# Antibody replacements at the surface of a tail assembly protein

The target is a tail assembly protein, whose residues appear without a prefix: MIVTAQHLHTVPTWTTRQGYCHRQAREFFKRHGLDWMAFLRDGIEADVLVATGDALALKLVEHARQEIADGR

The starting antibody Fv has heavy (H:) and light (L:) chains, each numbered sequentially: VH: EVQLVESGGGLVQPGGSLRLSCAASGFTFSNYSMNWVRQAPGKGLEWVGQIRGRYLSYTTHYAESVKGRFTISRDDSKNSLYLQMNSLKTEDTAVYYCARPYYDPADEDYWGQGTTVTVSS VL: DIVMTQTPLSLSVTPGQPASISCKSSQSLGKGYASQFFNWVLQKPGQSPQRLIYEISNRASGVPDRFSGSGSGTDFTLKISRVEAEDVGVYYCMQGLRGTTFGQGTKLEIK

Modelled complex:
């Protein structure tokens, strides 16, 4: 399953705004040695995000699964 | 220190084949996507194609000008990138560079020194 | 396909004088994450290409501050405030968003 930048923009947060901060997401990718440029272009395999163990990454993966299940 | 070294260039006739290699060192090769870029004599840079790393399932992408004739492959156990060029044309004459794309725009880019391919009768 | 068009294709500049190179893209690269895919590249004589500017306006490591990039939308500019002899070479704009495409190149020479 591919997690995309669109999923990043639409993930529910505890605030009234949707989406994770792009600067923080870019820093997360750098911290874990992940390809930020490929993510922006094509997305990333969900298994890679799950392997980080990061709670926000796991929430993003769950959001992406729900979006795909709903046909979005 | 990241190093990329191309080899396998030479003189070949139109319709012939040639295989280029790129030896990589100084980084975890299997994690990175890799590019081929070429430059014809007296002309500008032209992207040839890319092969993704293991986290993107090793998918390949090609410029339209080489699609169907060129094949990019890699052997992560040998830290090597390859370009198989078939049905060569005189317009394929160029210096061929391998390059490591950066993960973040702020990261350093890395290019090899190039290997020369001449397609001529 | 995103076409990158540079002007001029050649510059001859007296040392110490400014230089300016324009790049126009066939699609907008100046907003959102698309801007992260816009670069300026320099190829000095006899050398491999090297990145000069990333994300429209950020200098790559080791690039002197006489180089600056700017732009938005489809229009981008590289400026050299005072050209030096070491600046000779061919300058390319490039995008990596949809495949990779380079401009035609601008050859900079010293008068």
């Amino acid at each position: 399953m591919i997690v995309t930048a669109q999923h990043l923009h639409t993930v529910p947060t505890w605030t009234t705004r949707q989406g994770y901060c792009h600067r923080q997401a870019r820093e997360f990718f750098k911290r874990h040695g992940l390809d930020w440029m490929a993510f922006l272009r094509d997305g990333i395999e969900a298994d890679v995000l799950v392997a980080t163990g990061d709670a926000l990454a796991l929430k993003l993966v769950e959001h992406a699964r729900q979006e795909i299940a709903d046909g979005r | 220190e990241v190093q990329l070294v191309e080899s396998g260039g030479g003189l070949v006739q139109p319709g012939g084949s040639l295989r280029l290699s790129c030896a990589a060192s100084g980084f975890t090769f299997s994690n990175y996507s890799m590019n081929w870029v070429r430059q014809a004599p007296g002309k500008g840079l032209e992207w040839v194609g890319q092969i993704r790393g293991r986290y993107l399932s090793y998918t390949t992408h090609y410029a339209e000008s080489v699609k169907g004739r060129f094949t990019i492959s890699r052997d992560d156990s040998k830290n090597s990138l390859y370009l198989q060029m078939n049905s060569l044309k005189t317009e394929d004459t160029a210096v061929y560079y391998c390059a490591r794309p950066y993960y973040d725009p702020a990261d350093e880019d890395y290019w090899g020194q190039g290997t020369t391919v001449t397609v001529s009768s | 396909d995103i076409v990158m068009t540079q002007t001029p294709l050649s510059l001859s500049v007296t040392p110490g004088q400014p230089a300016s190179i324009s790049c126009k893209s066939s699609q907008s690269l100046g907003k959102g994450y698309a801007s992260q895919f816009f670069n300026w590249v320099l190829q000095k004589p006899g050398q491999s290409p090297q990145r000069l500017i990333y994300e429209i306006s950020n200098r790559a490591s080791g690039v002197p501050d006489r180089f600056s990039g700017s732009g938005s939308g489809t229009d981008f500019t590289l400026k050299i405030s005072r050209v030096e002899a070491e600046d000779v070479g061919v300058y390319y704009c490039m995008q990596g968003l949809r495949g990779t495409t380079f401009g035609q190149g601008t050859k900079l020479e010293i008068k």

All structures and outcomes are computed rather than measured, with each change judged by the quality of its predicted interface.

## The contacts around Arg41 and Arg26

Design 1 changes H:Leu56 to Ile and L:Gly96 to Ala. Predicted affinity is essentially unchanged, and the starting design remains the current lead. Leucine only grazes Ala38 and Gly43, and isoleucine sits just as loosely near Asp42, Gly43 and Ile44. Alanine gives up the glycine's backbone hydrogen bond to Arg41, with no evident net cost.

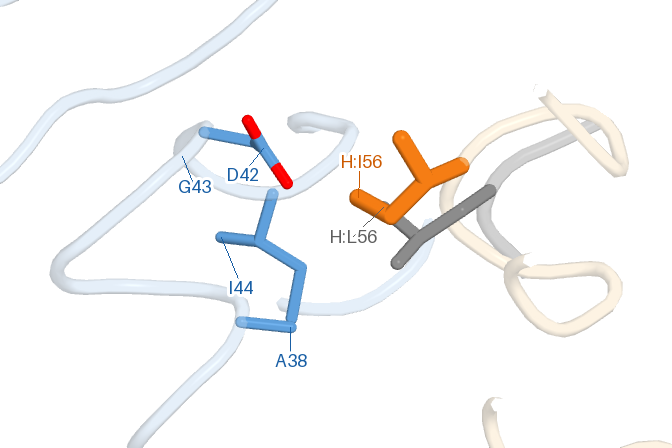
H:Leu56 to Ile near Ala38, Gly43 and Ile44, with the old side chain gray, the new one orange and target residues blue. Each close-up shows one of several predicted models, with close polar atoms joined by dashes; only those that persist from model to model count as bonds in the text.

Design 2 changes H:Arg52 to Trp and L:Gln36 to Asp. Predicted affinity falls sharply, and the antibody can no longer be placed reliably. In the current lead, the arginine forms a salt bridge with Asp42, while the glutamine hydrogen-bonds to Arg26 and Trp36. Tryptophan lacks the charge for the first role, and aspartate may be too short for the second.

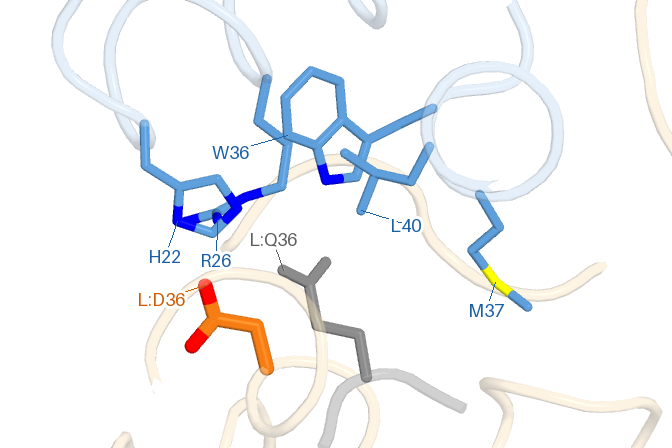
L:Gln36 to Asp beside His22, Arg26 and Trp36.

Design 3 combines H:Pro105 to Tyr, L:Gln36 to Glu and L:Gly96 to Gln. The calculation strongly disfavors it and yields no dependable arrangement. Proline rests against Arg26 and Met37, where tyrosine may be too bulky. Glutamate keeps glutamine's length, but its side chain cannot donate a hydrogen bond.

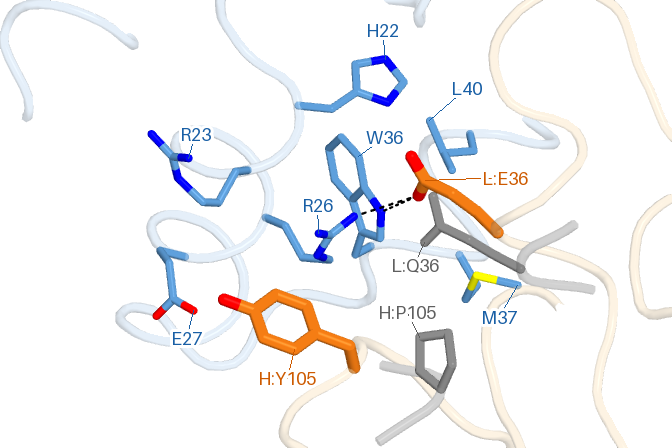
L:Gln36 to Glu and H:Pro105 to Tyr around Arg26, Trp36 and Met37.

Design 4 pairs H:Arg52 to Thr with H:Pro105 to Asp. The modelled interface deteriorates severely. The new geometry is uncertain, but losing either the Asp42 salt bridge or the proline's nonpolar contact with Met37 could be responsible.

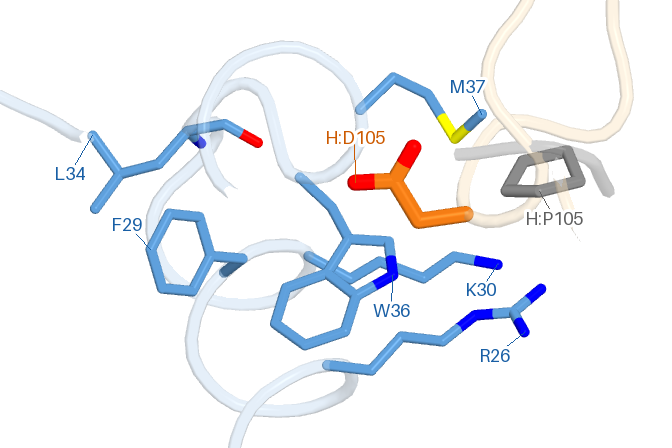
H:Pro105 to Asp, laid onto the current lead's pose near Arg26 and Met37.

## CDR-H3 and the stretch from Gly33 to Met37

Design 5 makes the replacements H:Tyr103 to Arg, H:Asp104 to Gly and L:Glu55 to Arg. Together they are expected to hurt greatly, and no trustworthy pose emerges. Both original acidic residues form salt bridges with Arg26. Removing them while adding arginines probably turns local attraction into repulsion.

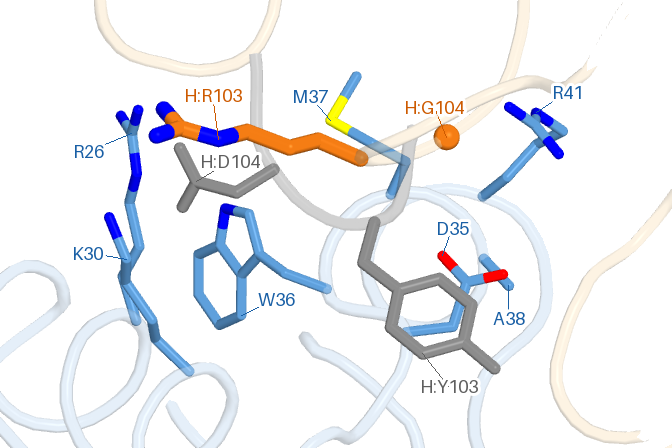
H:Tyr103 to Arg and H:Asp104 to Gly, superimposed on the current lead's pose near Arg26, Lys30 and Asp35.

Design 6 changes H:Tyr103 to Asp and L:Gln36 to Tyr. Predicted affinity falls, with the new contacts unresolved. H:Tyr103 lies across Gly33, Leu34 and Asp35, and its backbone hydrogen-bonds to those of Trp36 and Met37. Aspartate offers less packing surface, while the light-chain ring may disturb the bonds that glutamine makes.

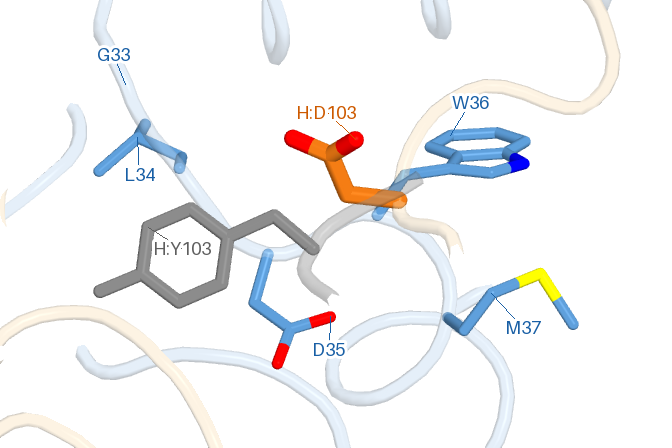
H:Tyr103 to Asp along the target segment from Gly33 to Met37.

Design 7 combines H:Tyr32 to Ser, H:Tyr103 to Asp and L:Gly96 to Ala. It is heavily disfavored by the calculation. H:Tyr32 has no consistent target contact, whereas the other replacements remove the ring over Gly33 and may cost the bond to Arg41. Without a reliable pose, the size of the loss remains unexplained.

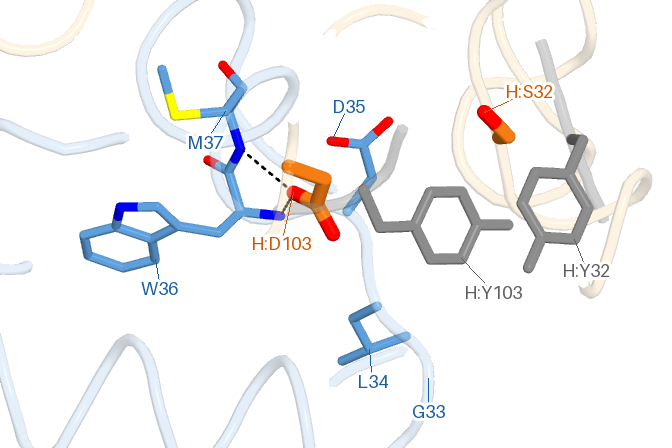
H:Tyr103 to Asp and H:Tyr32 to Ser, shown with Gly33, Leu34 and Asp35.

Design 8 joins H:Tyr103 to Asp with H:Ala106 to Asp. The pair is expected to hurt, and the antibody's placement is again doubtful. The alanine only brushes Arg26, and any attraction gained from an acid there apparently fails to offset the other effects on the loop.

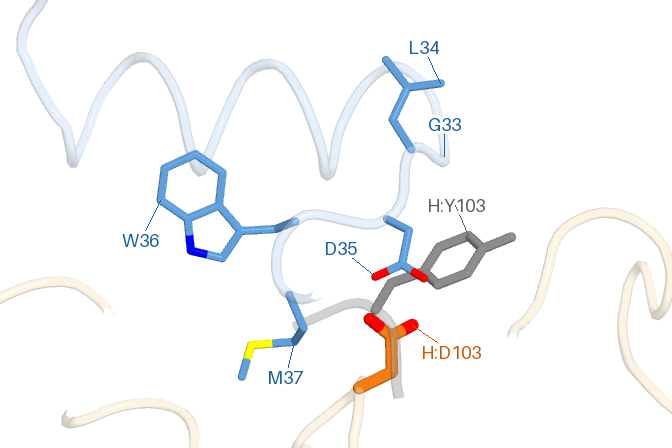
H:Tyr103 to Asp, overlaid on the current lead's pose beside Asp35, Trp36 and Met37.

## CDR-H2 and the surface from Ala38 to Glu45

Design 9 changes H:Leu56 to Phe and H:Asp104 to Glu. Predicted affinity rises, and this becomes the current lead. Where leucine scarcely reaches the target, phenylalanine settles against Asp35, Ala38, Phe39 and Ile44, a largely nonpolar patch suited to a broad ring. The longer glutamate keeps the Arg26 salt bridge and adds packing against Arg26 and Trp36. Elsewhere, H:Ser33 gains a hydrogen bond to Asp35. Either replacement could account for the gain.

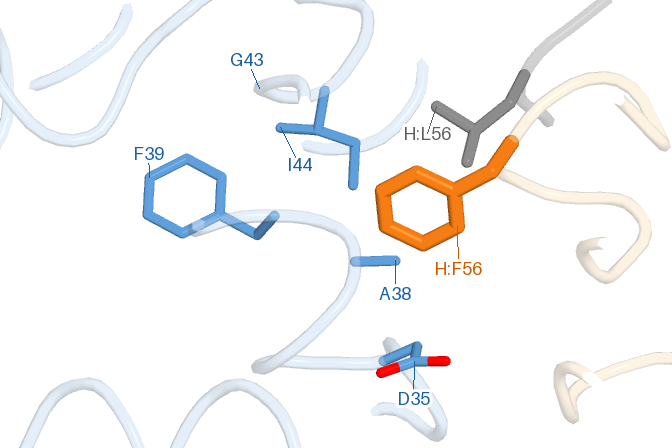
H:Leu56 to Phe among Asp35, Ala38, Phe39 and Ile44.

Design 10 changes H:Phe56 to Tyr and L:Gln36 to Glu. The modelled interface deteriorates markedly, leaving no credible pose. Tyrosine brings a hydroxyl to the mostly nonpolar patch, and glutamate puts a charge where a neutral amide bonds to His22 and Trp36. Both nearly preserve shape, which suggests that polarity matters at one or both sites.

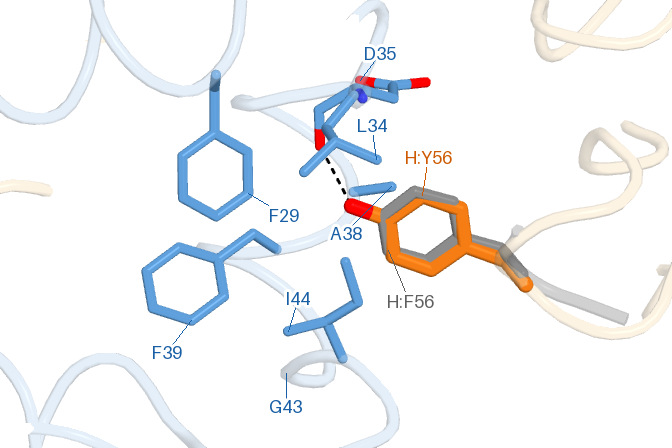
H:Phe56 to Tyr near Asp35, Ala38, Phe39 and Ile44.

Design 11 pairs H:Arg52 to Tyr with H:Ser57 to Arg. Predicted affinity rises sharply, and both replacements pass into the current lead. Tyrosine trades the Asp42 salt bridge for a hydrogen bond and lies against Ala38 and Asp42. It also removes a positive charge close to Arg41, plausibly relieving repulsion. At H:57, where serine makes no lasting contact, arginine reaches Glu45 for both packing and a salt bridge.

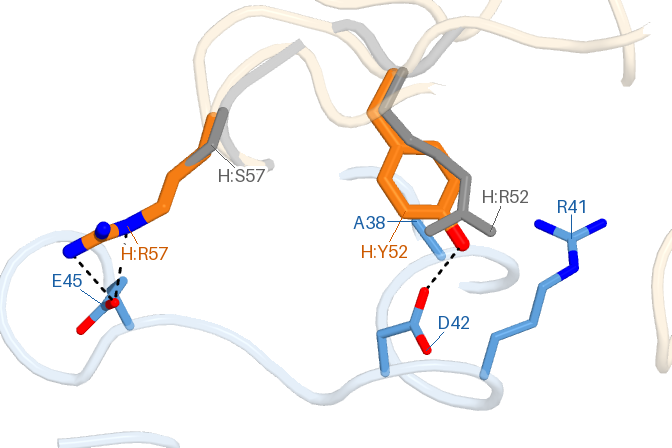
H:Arg52 to Tyr and H:Ser57 to Arg with Ala38, Arg41, Asp42 and Glu45.

## CDR-H3 beside Arg26 and Lys30

Design 12 applies H:Tyr103 to Asp and L:Gln36 to Tyr in this new setting. The calculation disfavors the pair. Aspartate rests against Lys30, without the tyrosine's contacts at Gly33 and Asp35 or its backbone bonds to Trp36 and Met37. Its neighbours H:Tyr102 and H:Glu104 lose packing too. L:Tyr36 hydrogen-bonds to His22 in place of Trp36.

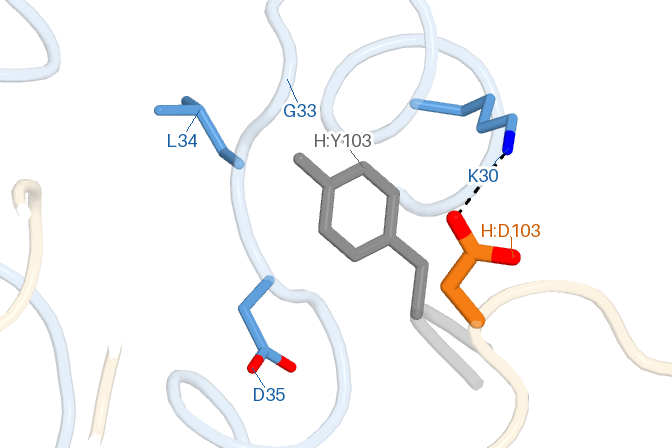
H:Tyr103 to Asp near Lys30, Gly33 and Asp35.

Design 13 combines H:Tyr32 to Ser, H:Tyr103 to Asp and H:Glu104 to Asp. The modelled interface improves, making this the current lead. H:Asp103 gives up the ring's packing but hydrogen-bonds to the backbone of Trp36 and Met37, while its own backbone bonds to Arg26. Backbone amides at the start of a helix suit a carboxylate, which may offset the nearby like charge of Asp35. The acid at H:104 switches its salt bridge from Arg26 to Lys30, and H:32 still has no steady contact.

Design 7 has the same residues at these three positions, but with the original CDR-H2 and with L:Ala96. The value of H:Asp103 therefore seems to depend on its surroundings.

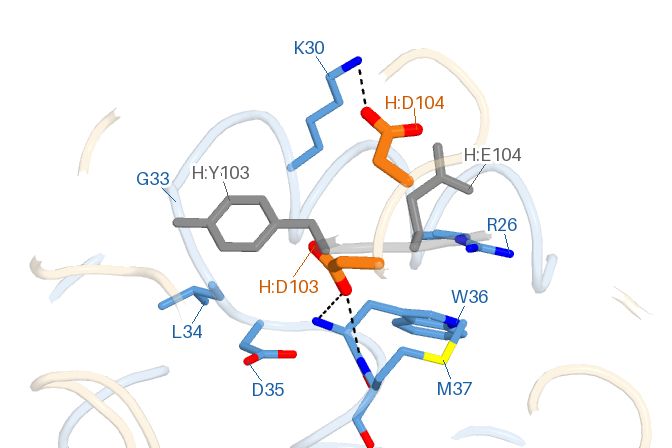
H:Tyr103 to Asp and H:Glu104 to Asp with Arg26, Lys30, Trp36 and Met37.

## CDR-H2 and the other contact loops

Design 14 changes H:Arg57 to Tyr and L:Leu97 to Gly. Predicted affinity holds roughly steady, so the current lead is retained. Tyrosine lies against Glu45 without a salt bridge, hinting that reaching this residue matters more than pairing with its charge, although CDR-H3 contacts also shift. Both leucine and glycine at L:97 merely skim Arg41.

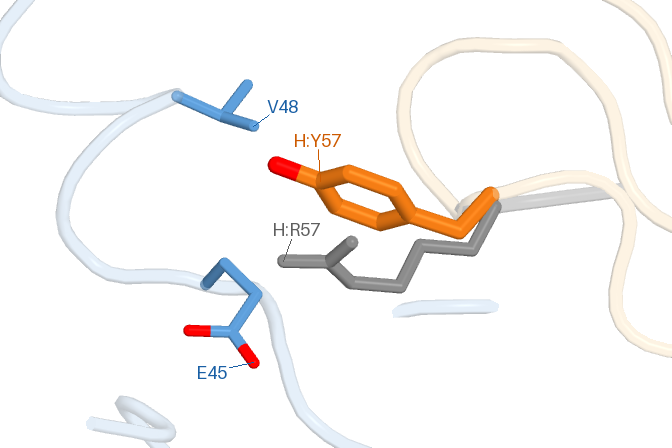
H:Arg57 to Tyr beside Glu45 and Val48.

Design 15 joins H:Phe56 to Ser with H:Asp104 to Glu. This is expected to hurt. Glutamate preserves both the packing and the salt bridge at Lys30, but serine loses Phe39 and Ile44 and hardly reaches Asp35 and Ala38. The uncovered nonpolar patch is the likelier cause.

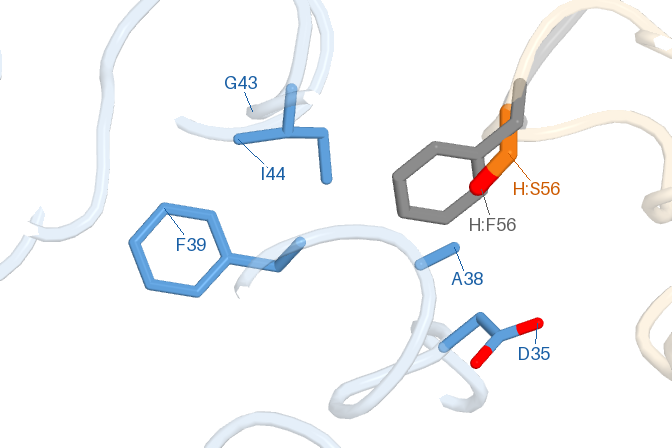
H:Phe56 to Ser with Asp35, Ala38, Phe39 and Ile44.

Design 16 changes H:Phe56 to Tyr and H:Arg57 to Ser. Predicted affinity falls steeply. Tyrosine gains a hydrogen bond to the Asp35 backbone but loses contact with Phe39, and serine no longer engages Glu45. The new bond apparently does not repay these losses.

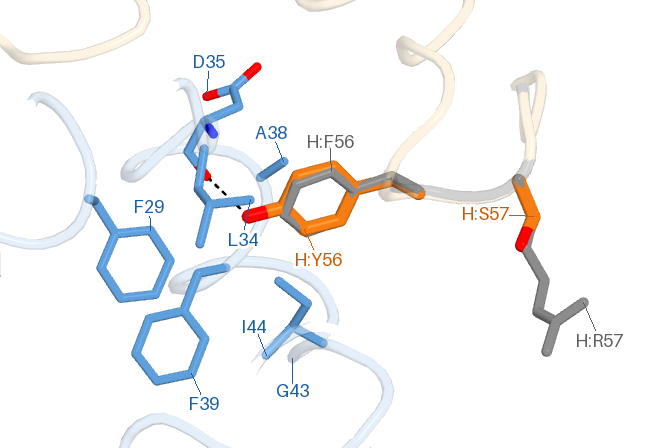
H:Phe56 to Tyr and H:Arg57 to Ser, shown with Asp35, Phe39 and Ile44.

Design 17 pairs H:Tyr52 to Leu with L:Gln36 to Phe. It is strongly disfavored by the calculation. Leucine keeps contact with Ala38 but loses Asp42. Phenylalanine sits against His22, Met37 and Leu40, yet cannot reproduce glutamine's hydrogen bonds to His22, Arg26 and Trp36. Nonpolar packing seems a poor substitute for polar bonds at one or both positions.

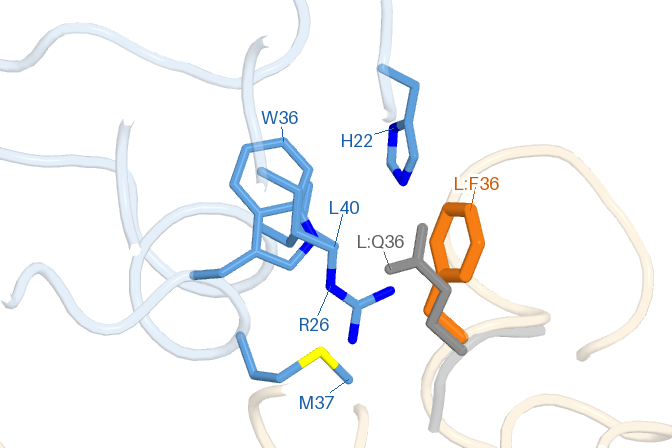
L:Gln36 to Phe among His22, Arg26, Trp36, Met37 and Leu40.

Design 18 changes H:Ser33 to Arg and H:Phe56 to Lys. The modelled interface deteriorates greatly. Arginine converts the hydrogen bond with Asp35 into a salt bridge, but brings positive charge near Arg41. Lysine bonds to the Gly43 backbone and gives up the ring's packing. Repulsion and lost nonpolar contact may both contribute.

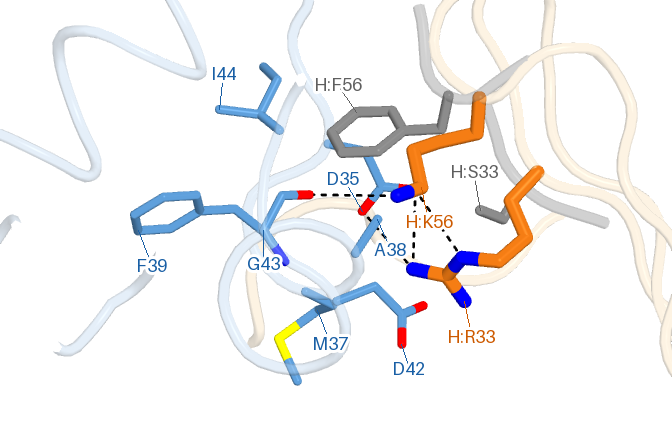
H:Phe56 to Lys and H:Ser33 to Arg near Asp35, Phe39 and Gly43.

## The interface as a whole

Design 13 is the best overall, with predicted affinity far above that of the start: VH: EVQLVESGGGLVQPGGSLRLSCAASGFTFSNSSMNWVRQAPGKGLEWVGQIYGRYFRYTTHYAESVKGRFTISRDDSKNSLYLQMNSLKTEDTAVYYCARPYDDPADEDYWGQGTTVTVSS VL: DIVMTQTPLSLSVTPGQPASISCKSSQSLGKGYASQFFNWVLQKPGQSPQRLIYEISNRASGVPDRFSGSGSGTDFTLKISRVEAEDVGVYYCMQGLRGTTFGQGTKLEIK

It carries H:Tyr32 to Ser, H:Arg52 to Tyr, H:Leu56 to Phe, H:Ser57 to Arg and H:Tyr103 to Asp. H:104 has returned to aspartate, and the light chain is unchanged.

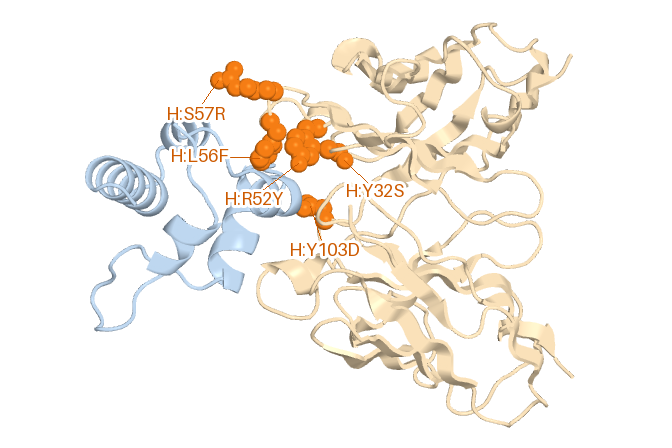
The final complex, with the target pale blue, the antibody pale orange and side chains that differ from the start as orange spheres.

Because no replacement is tested alone, preferences at single positions are inferences. In CDR-H2, the predictions favor an uncharged hydrogen-bonding ring at H:52 for Asp42, phenylalanine at H:56 over Ala38, Phe39 and Ile44, and a side chain at H:57 long enough to lie against Glu45.

Elsewhere they favor acids at H:104 and L:55 facing Lys30 and Arg26, compact proline at H:105, and the neutral amide of L:Gln36. H:103 can be tyrosine or, in a suitable setting, aspartate, with hydrogen bonds to the Trp36 and Met37 backbone common to both. The rings of H:Tyr55, H:Tyr102, L:Tyr33 and L:Phe37 supply further packing, though their alternatives are untested.

The predictions disfavor designs with small, hydroxyl-bearing or charged residues at H:56, acids or rings at L:36, or added positive charge near Arg26 and Arg41.